Nanobody replacements against a surface-adhesin protein E-like domain

The target is a surface-adhesin protein E-like domain-containing protein from Nitrosomonadaceae: MRKIVLMILLTLVNSNAVAEWTQVGSKNQETDLTLYVDYETIQKKDDNARMWSLVDFETMQEEKTEPFSAKTHHEYECKNEKIKQLFYSLYNESMGGGTMTYSNSDAHEWASVLHKSQDEVLLKIACGKQI

The starting nanobody, numbered sequentially along its chain: QVQLVESGGGLVQAGGSLRLSCAASGFIVSDYRMYWYRQAPGKEREWVAAIFALISSTEYADSVKGRFTISRDNAKNTVYLQMNSLKPEDTAVYYCYVRLKGRYWGQGTQVTVSA

All structures and effects on binding described here come from computation, not from experiment.

Tyr35Trp + Leu54Tyr + Ser56Glu is likely a large setback. In the starting binder, CDR2 residue Leu54 rests against target Leu33, Val55 and Gln118, Ser56 hydrogen-bonds to target Gln85 and His108, and CDR1 residue Tyr35 grazes target Glu63. The variant cannot be placed reliably on the target, so its contacts offer no explanation. The starting design remains the running best.

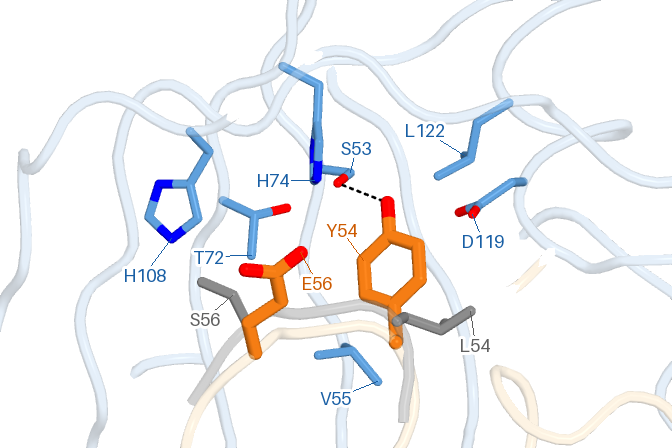
Leu54Tyr + Ser56Glu near target Val55, His74 and His108, with old side chains gray, new ones orange and target residues blue. Dashes in these pictures mark polar contacts in a single prediction; some don't hold up in repeat predictions, and the text doesn't count them.

With Arg103Lys, the complex is predicted to hold about as well as before. Lysine keeps this CDR3 position's positive charge and its salt bridge to target Glu62, which may be why little changes, although binder Arg99 loses its salt bridge to target Asp32. The replacement is not kept.

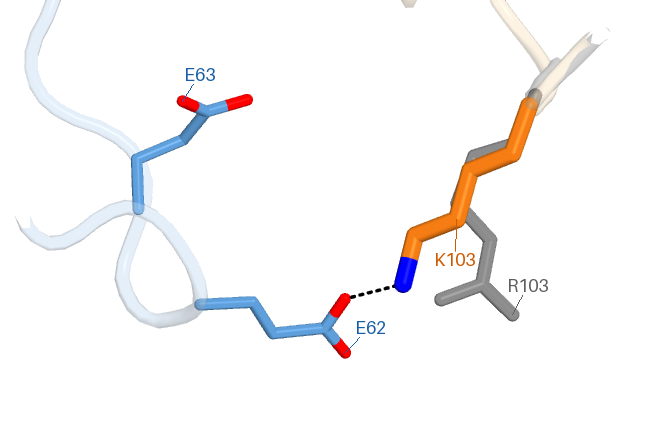
Arg103Lys beside target Glu62 and Glu63.

Tyr35Trp + Leu54Tyr, applied to the starting design, yields a looser predicted binder. Trp35 only brushes target Glu63, as tyrosine does. Tyr54 keeps leucine's partners and adds target Leu35 and a backbone hydrogen bond to target His74. However, binder Tyr32 stops packing against target Glu30 and binder Ser56 loses a hydrogen bond to target Gln85, suggesting that the larger rings fit at a cost elsewhere. Neither is kept.

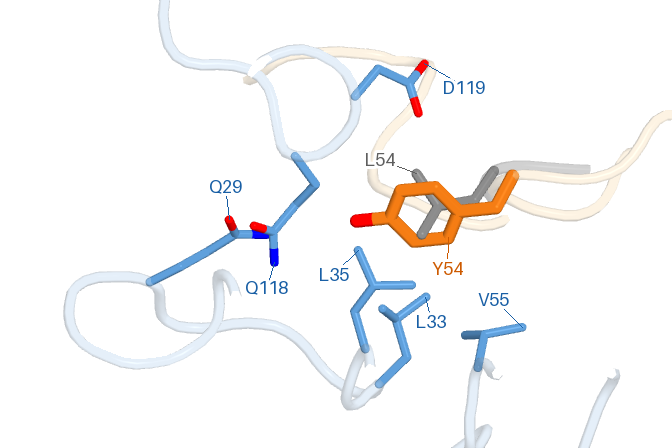
Leu54Tyr among target Leu33, Leu35, Val55 and Gln118.

Introduced into the running best, Tyr35Trp + Leu54Tyr + Arg103Lys produces a loss in predicted binding. Tyr54 widens leucine's footprint to target Leu35 and Asp119, while Trp35 just reaches target Thr65. Position 103 trades its salbridge to target Glu62 for a faint touch on Glu63. That may contribute, but the other two replacements also lose without it. The starting design stays.

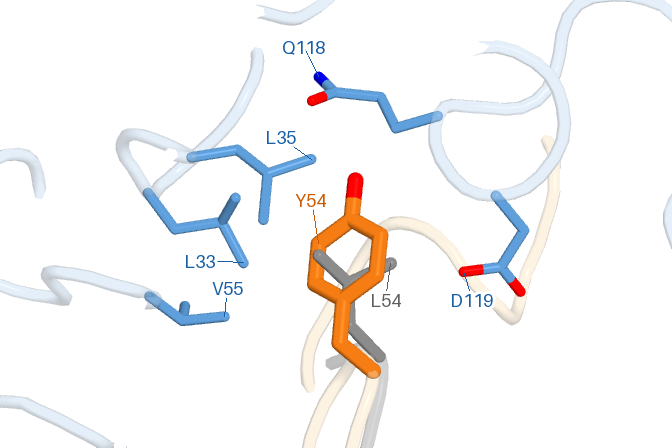
Leu54Tyr with target Leu33, Leu35, Val55, Gln118 and Asp119.

Ile55Thr + Leu100Phe is likely a setback. In CDR2, Thr55 keeps isoleucine's contact with target Thr72 and adds a backbone hydrogen bond to target Gln85. In CDR3, Phe100 gives up leucine's marginal contact with target Glu30. Binder Arg33 and Tyr35 gain contacts, but neighboring the threonine, Ser56 loses hydrogen bonds to target Gln85 and His108, which may outweigh the gains. Both replacements are dropped.

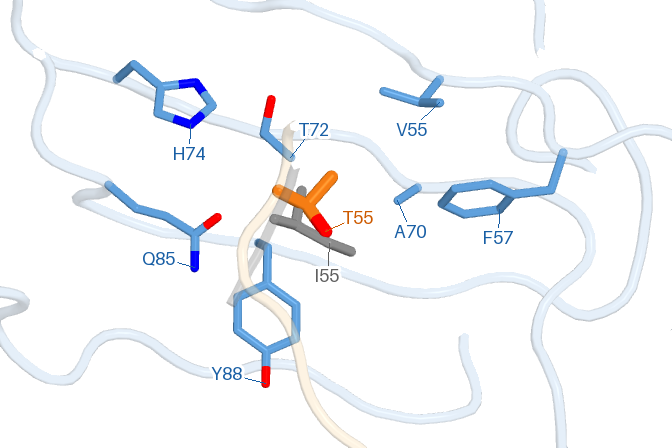
Ile55Thr near target Phe57, Thr72, Gln85 and Tyr88.

Owing to Tyr35Trp + Ser57Tyr, the modelled complex strengthens. Ser57 in CDR2 meets only target Tyr88, whereas Tyr57 lies against target Pro67, Tyr88, Leu90 and Tyr102, a largely nonpolar patch well suited to an aromatic ring. Position 35 still only skims target Glu63. The contacts point to Tyr57 as the likelier source of the gain, though it is not tried alone. Both replacements enter the running best.

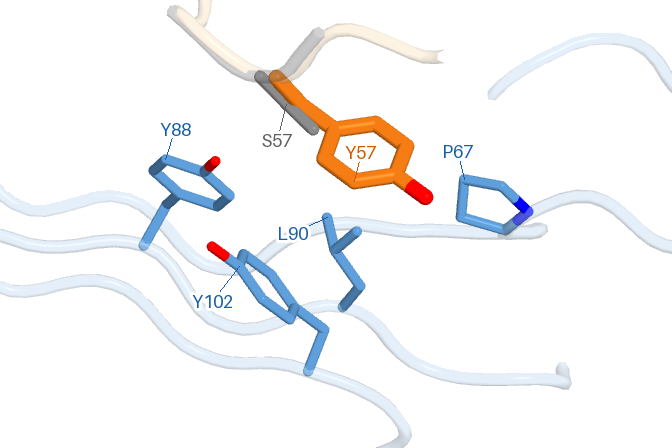
Ser57Tyr against target Pro67, Tyr88, Leu90 and Tyr102.

Ala53Asp, applied to this binder, is expected to loosen its hold on the target. Ala53 in CDR2 sits at the edge of contact with target Leu33 and Phe57, and aspartate presses against that leucine. A carboxylate probably pays for shedding water in such nonpolar surroundings. Binder Ile55 also leaves target Tyr88, and extra packing by binder Trp35 and Arg103 does not compensate. Alanine stays.

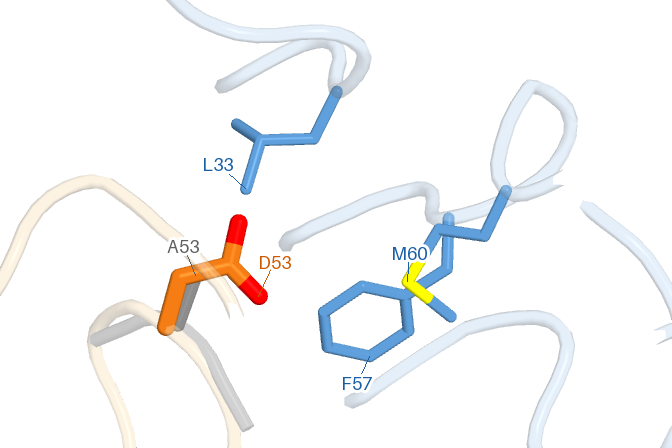
Ala53Asp beside target Leu33, Phe57 and Met60.

Introduced into the running best, Ile55Phe produces no net change in computed binding. The ring keeps isoleucine's contacts with target Phe57, Thr72 and Tyr88 and extends to Ala70 and Leu90. Meanwhile binder Leu54 shifts from target Val55 to Leu35, and binder Arg99 gains a salt bridge to target Glu62. The site seems to have room for a larger hydrophobic group without rewarding it, and isoleucine is retained.

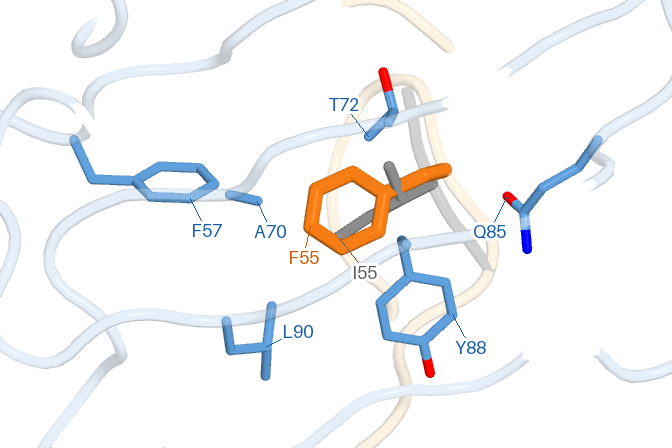
Ile55Phe among target Phe57, Ala70, Thr72, Tyr88 and Leu90.

Leu54Tyr + Ile55Phe + Arg103Lys is likely a step backward. Phe55 makes the same contacts as it does alone, but Tyr54 lies on target Leu35 and Val55 without leucine's hold on target Leu33 and Gln118. Lys103 loses the salt bridge to target Glu62 and finds no lasting partner. Adjacent rings at 54 and 55 may crowd each other, though the effects cannot be separated. The running best is unchanged.

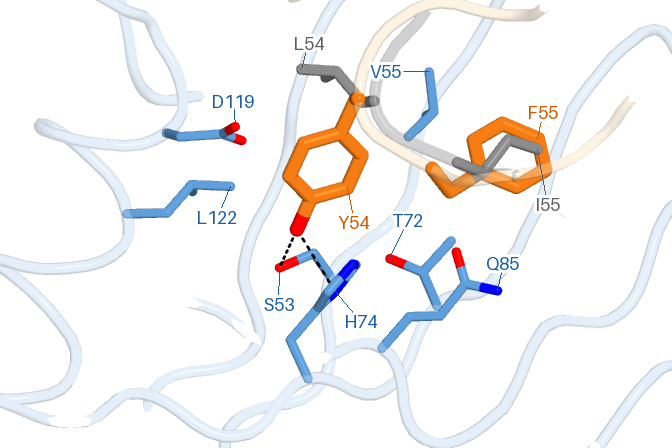
Leu54Tyr + Ile55Phe near target Val55, Thr72, His74 and Gln85.

With Tyr97Ser + Lys101Thr, both in CDR3, the complex is predicted to stay about as stable as before. Neither tyrosine nor serine at 97 contacts the target consistently here. Lys101 forms a salt bridge with target Glu30, which threonine hardly reaches. Binder Tyr32 also lets go of that glutamate, and binder Ser56 loses its hydrogen bond to target His108. The target Glu30 contacts may be worth little, or new packing of binder Leu54 on target Leu35 may offset the losses. The pair is not adopted.

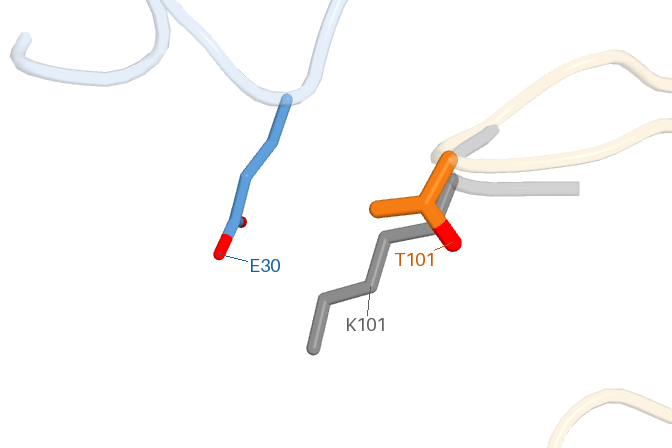
Lys101Thr beside target Glu30.

Tyr32Phe + Arg99Lys + Arg103Trp yields a binder predicted to be about equivalent to the running best. In CDR1, Phe32 still lies against target Glu30 and Thr31 but, lacking a hydroxyl, loses the hydrogen bond to the Glu30 backbone. In CDR3, Arg99 pairs with target Glu58 and touches Met60, and Arg103 pairs with target Glu62; their replacements keep no steady contact. These salt bridges apparently add little, perhaps because water competes for the charges. None of the three is carried forward.

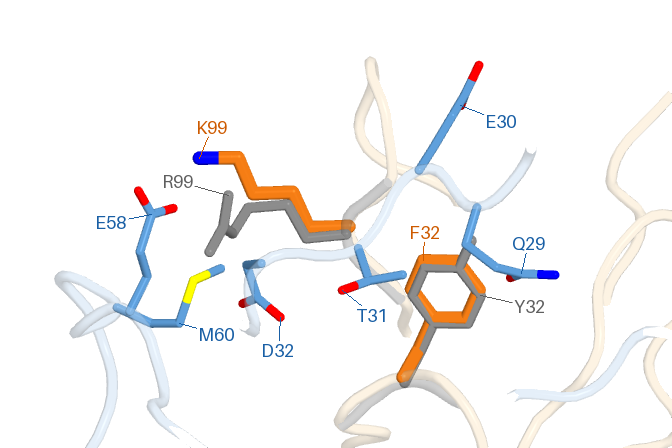
Tyr32Phe + Arg99Lys near target Glu30, Thr31, Glu58 and Met60.

Introduced into the running best, Ala53Pro + Leu54Tyr + Arg103Lys produces a gain in predicted binding. Pro53 settles on target Phe57, which alanine only grazes. Tyr54 keeps target Leu33, Val55 and Gln118 and adds Asp119 and a backbone hydrogen bond to His74. Lys103 exchanges the salt bridge to target Glu62 for a light touch on Met60. Binder Arg33 gains a salt bridge to target Asp32, packing on Phe57 and a hydrogen bond to the Glu58 backbone, while binder Asn74 loses its bond to the backbone of target Ser112.

Since every earlier combination containing Tyr54 loses, proline may be shaping CDR2 so that the ring fits, although proline is not tested alone. All three replacements join the running best.

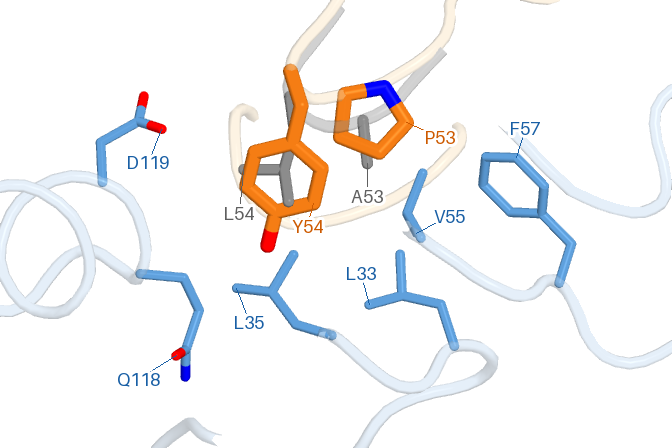
Ala53Pro + Leu54Tyr among target Leu33, Val55, Phe57, Gln118 and Asp119.

Ser56Phe is likely a setback. The backbone hydrogen bonds from this position to target Gln85 and Tyr88 survive, but serine's side-chain bond to Gln85 gives way to ring packing against target Gln85 and His108. This polar spot appears to prefer a small hydrogen-bonding group to added nonpolar surface, so serine stays.

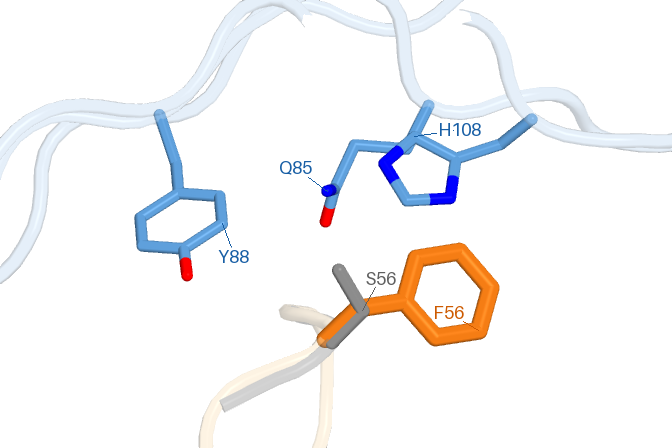
Ser56Phe beside target Gln85, Tyr88 and His108.

Owing to Ile28Leu, the complex is predicted to strengthen. Isoleucine at this CDR1 position touches target loop residues Lys116 and Ser117, whereas leucine touches only Ser117. Elsewhere, binder Pro53 gains packing on target Leu33. Moving the side-chain branch away from the backbone might let the binder seat better, but the contacts do not clearly explain the gain. Leu28 is carried forward.

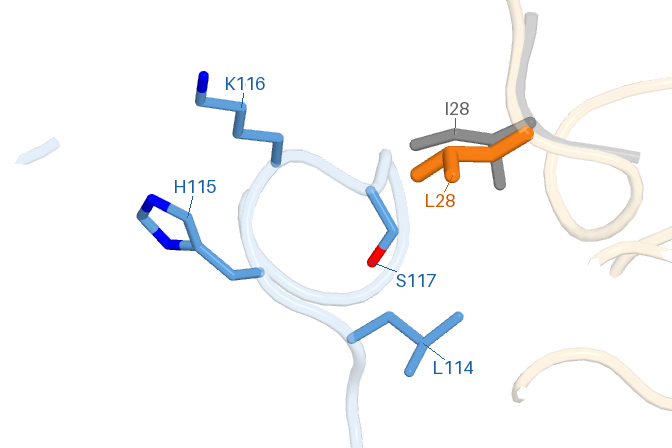
Ile28Leu near target Leu114, His115, Lys116 and Ser117.

Phe52Leu + Tyr57Gln, applied to this binder, yields a far looser complex in the prediction. In CDR2, Leu52 keeps target Phe57 and Pro67 but loses Thr65. Gln57 hydrogen-bonds to target Tyr88 and still reaches Leu90 and Tyr102, but loses Pro67. Despite some new packing elsewhere, binder Arg33 loses hydrogen bonds to target Asp32 and Thr59, as does binder Trp35 to the backbone of target Glu63. The two flat rings probably brace the binder around target Pro67, though their shares are unresolved. Both rings are retained.

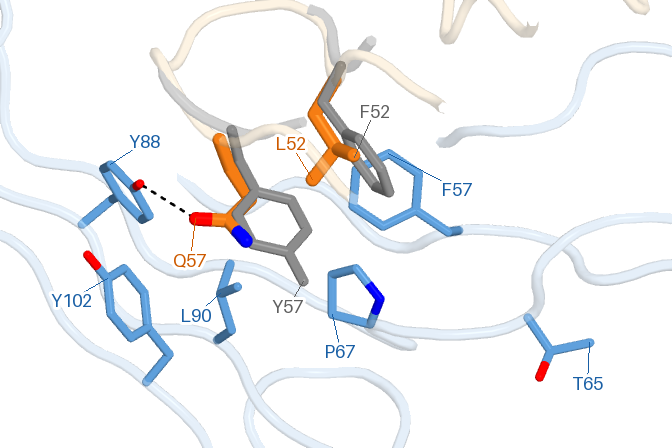
Phe52Leu + Tyr57Gln with target Phe57, Thr65, Pro67, Tyr88, Leu90 and Tyr102.

Introduced into the running best, Asp31Leu produces a large loss in predicted binding. Asp31 in CDR1 rests on target Ser117 and Gln118 and hydrogen-bonds to the Gln118 backbone, which a leucine side chain cannot do. Leu31 instead touches target Thr31 and Gln118 and bonds backbone to backbone with target Asp32. New packing appears elsewhere, but binder Leu28 leaves target Ser117, and binder Arg33 loses target Phe57 and Thr59. Aspartate seems to anchor CDR1, and it stays.

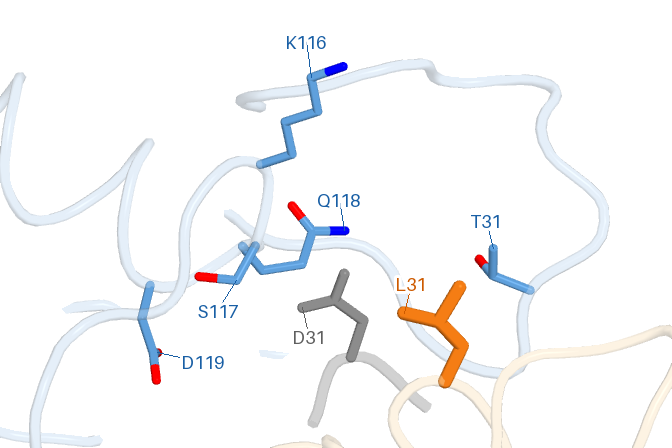
Asp31Leu near target Thr31, Ser117 and Gln118.

The best design overall carries Ile28Leu + Tyr35Trp + Ala53Pro + Leu54Tyr + Ser57Tyr + Arg103Lys. It is predicted to bind far better than the start, with a confidently modelled interface.

Its sequence: QVQLVESGGGLVQAGGSLRLSCAASGFLVSDYRMWWYRQAPGKEREWVAAIFPYISYTEYADSVKGRFTISRDNAKNTVYLQMNSLKPEDTAVYYCYVRLKGKYWGQGTQVTVSA

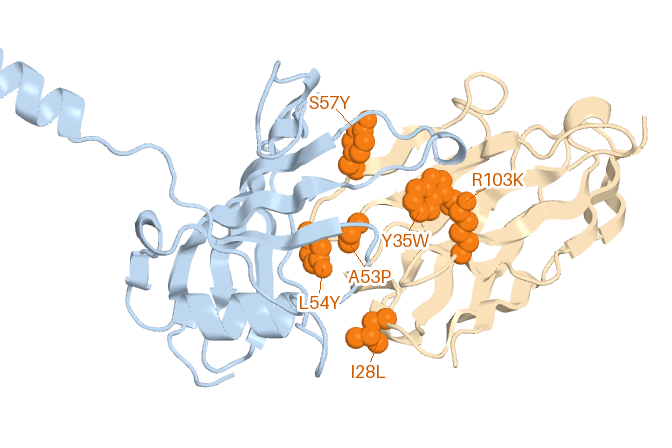
The whole final complex, with the target pale blue, the binder pale orange and side chains that differ from the start as orange spheres.

For this target, the predictions favor a CDR2 built around aromatic and nonpolar packing. Binder Phe52 lies on target Phe57, Thr65 and Pro67, and binder Tyr57 covers target Pro67, Tyr88, Leu90 and Tyr102. Tyrosine at binder position 54 is favored only in the combination that includes Pro53. Position 55 accepts isoleucine or phenylalanine when next to Leu54, and position 56 does best with serine bonding to target Gln85 and His108.

In CDR1, they favor leucine at 28 and aspartate at 31 against target Ser117 and Gln118, with binder Arg33 pairing with target Asp32. Binder Trp35 ends up against target Glu63 and Thr65, though its own contribution is unknown. The CDR3 charges at 99, 101 and 103 complement an acidic surface but appear replaceable. The predictions argue against a negative charge at 53, a bulky side chain at 56, a nonpolar substitute for Asp31, and removing the rings at 52 and 57 together.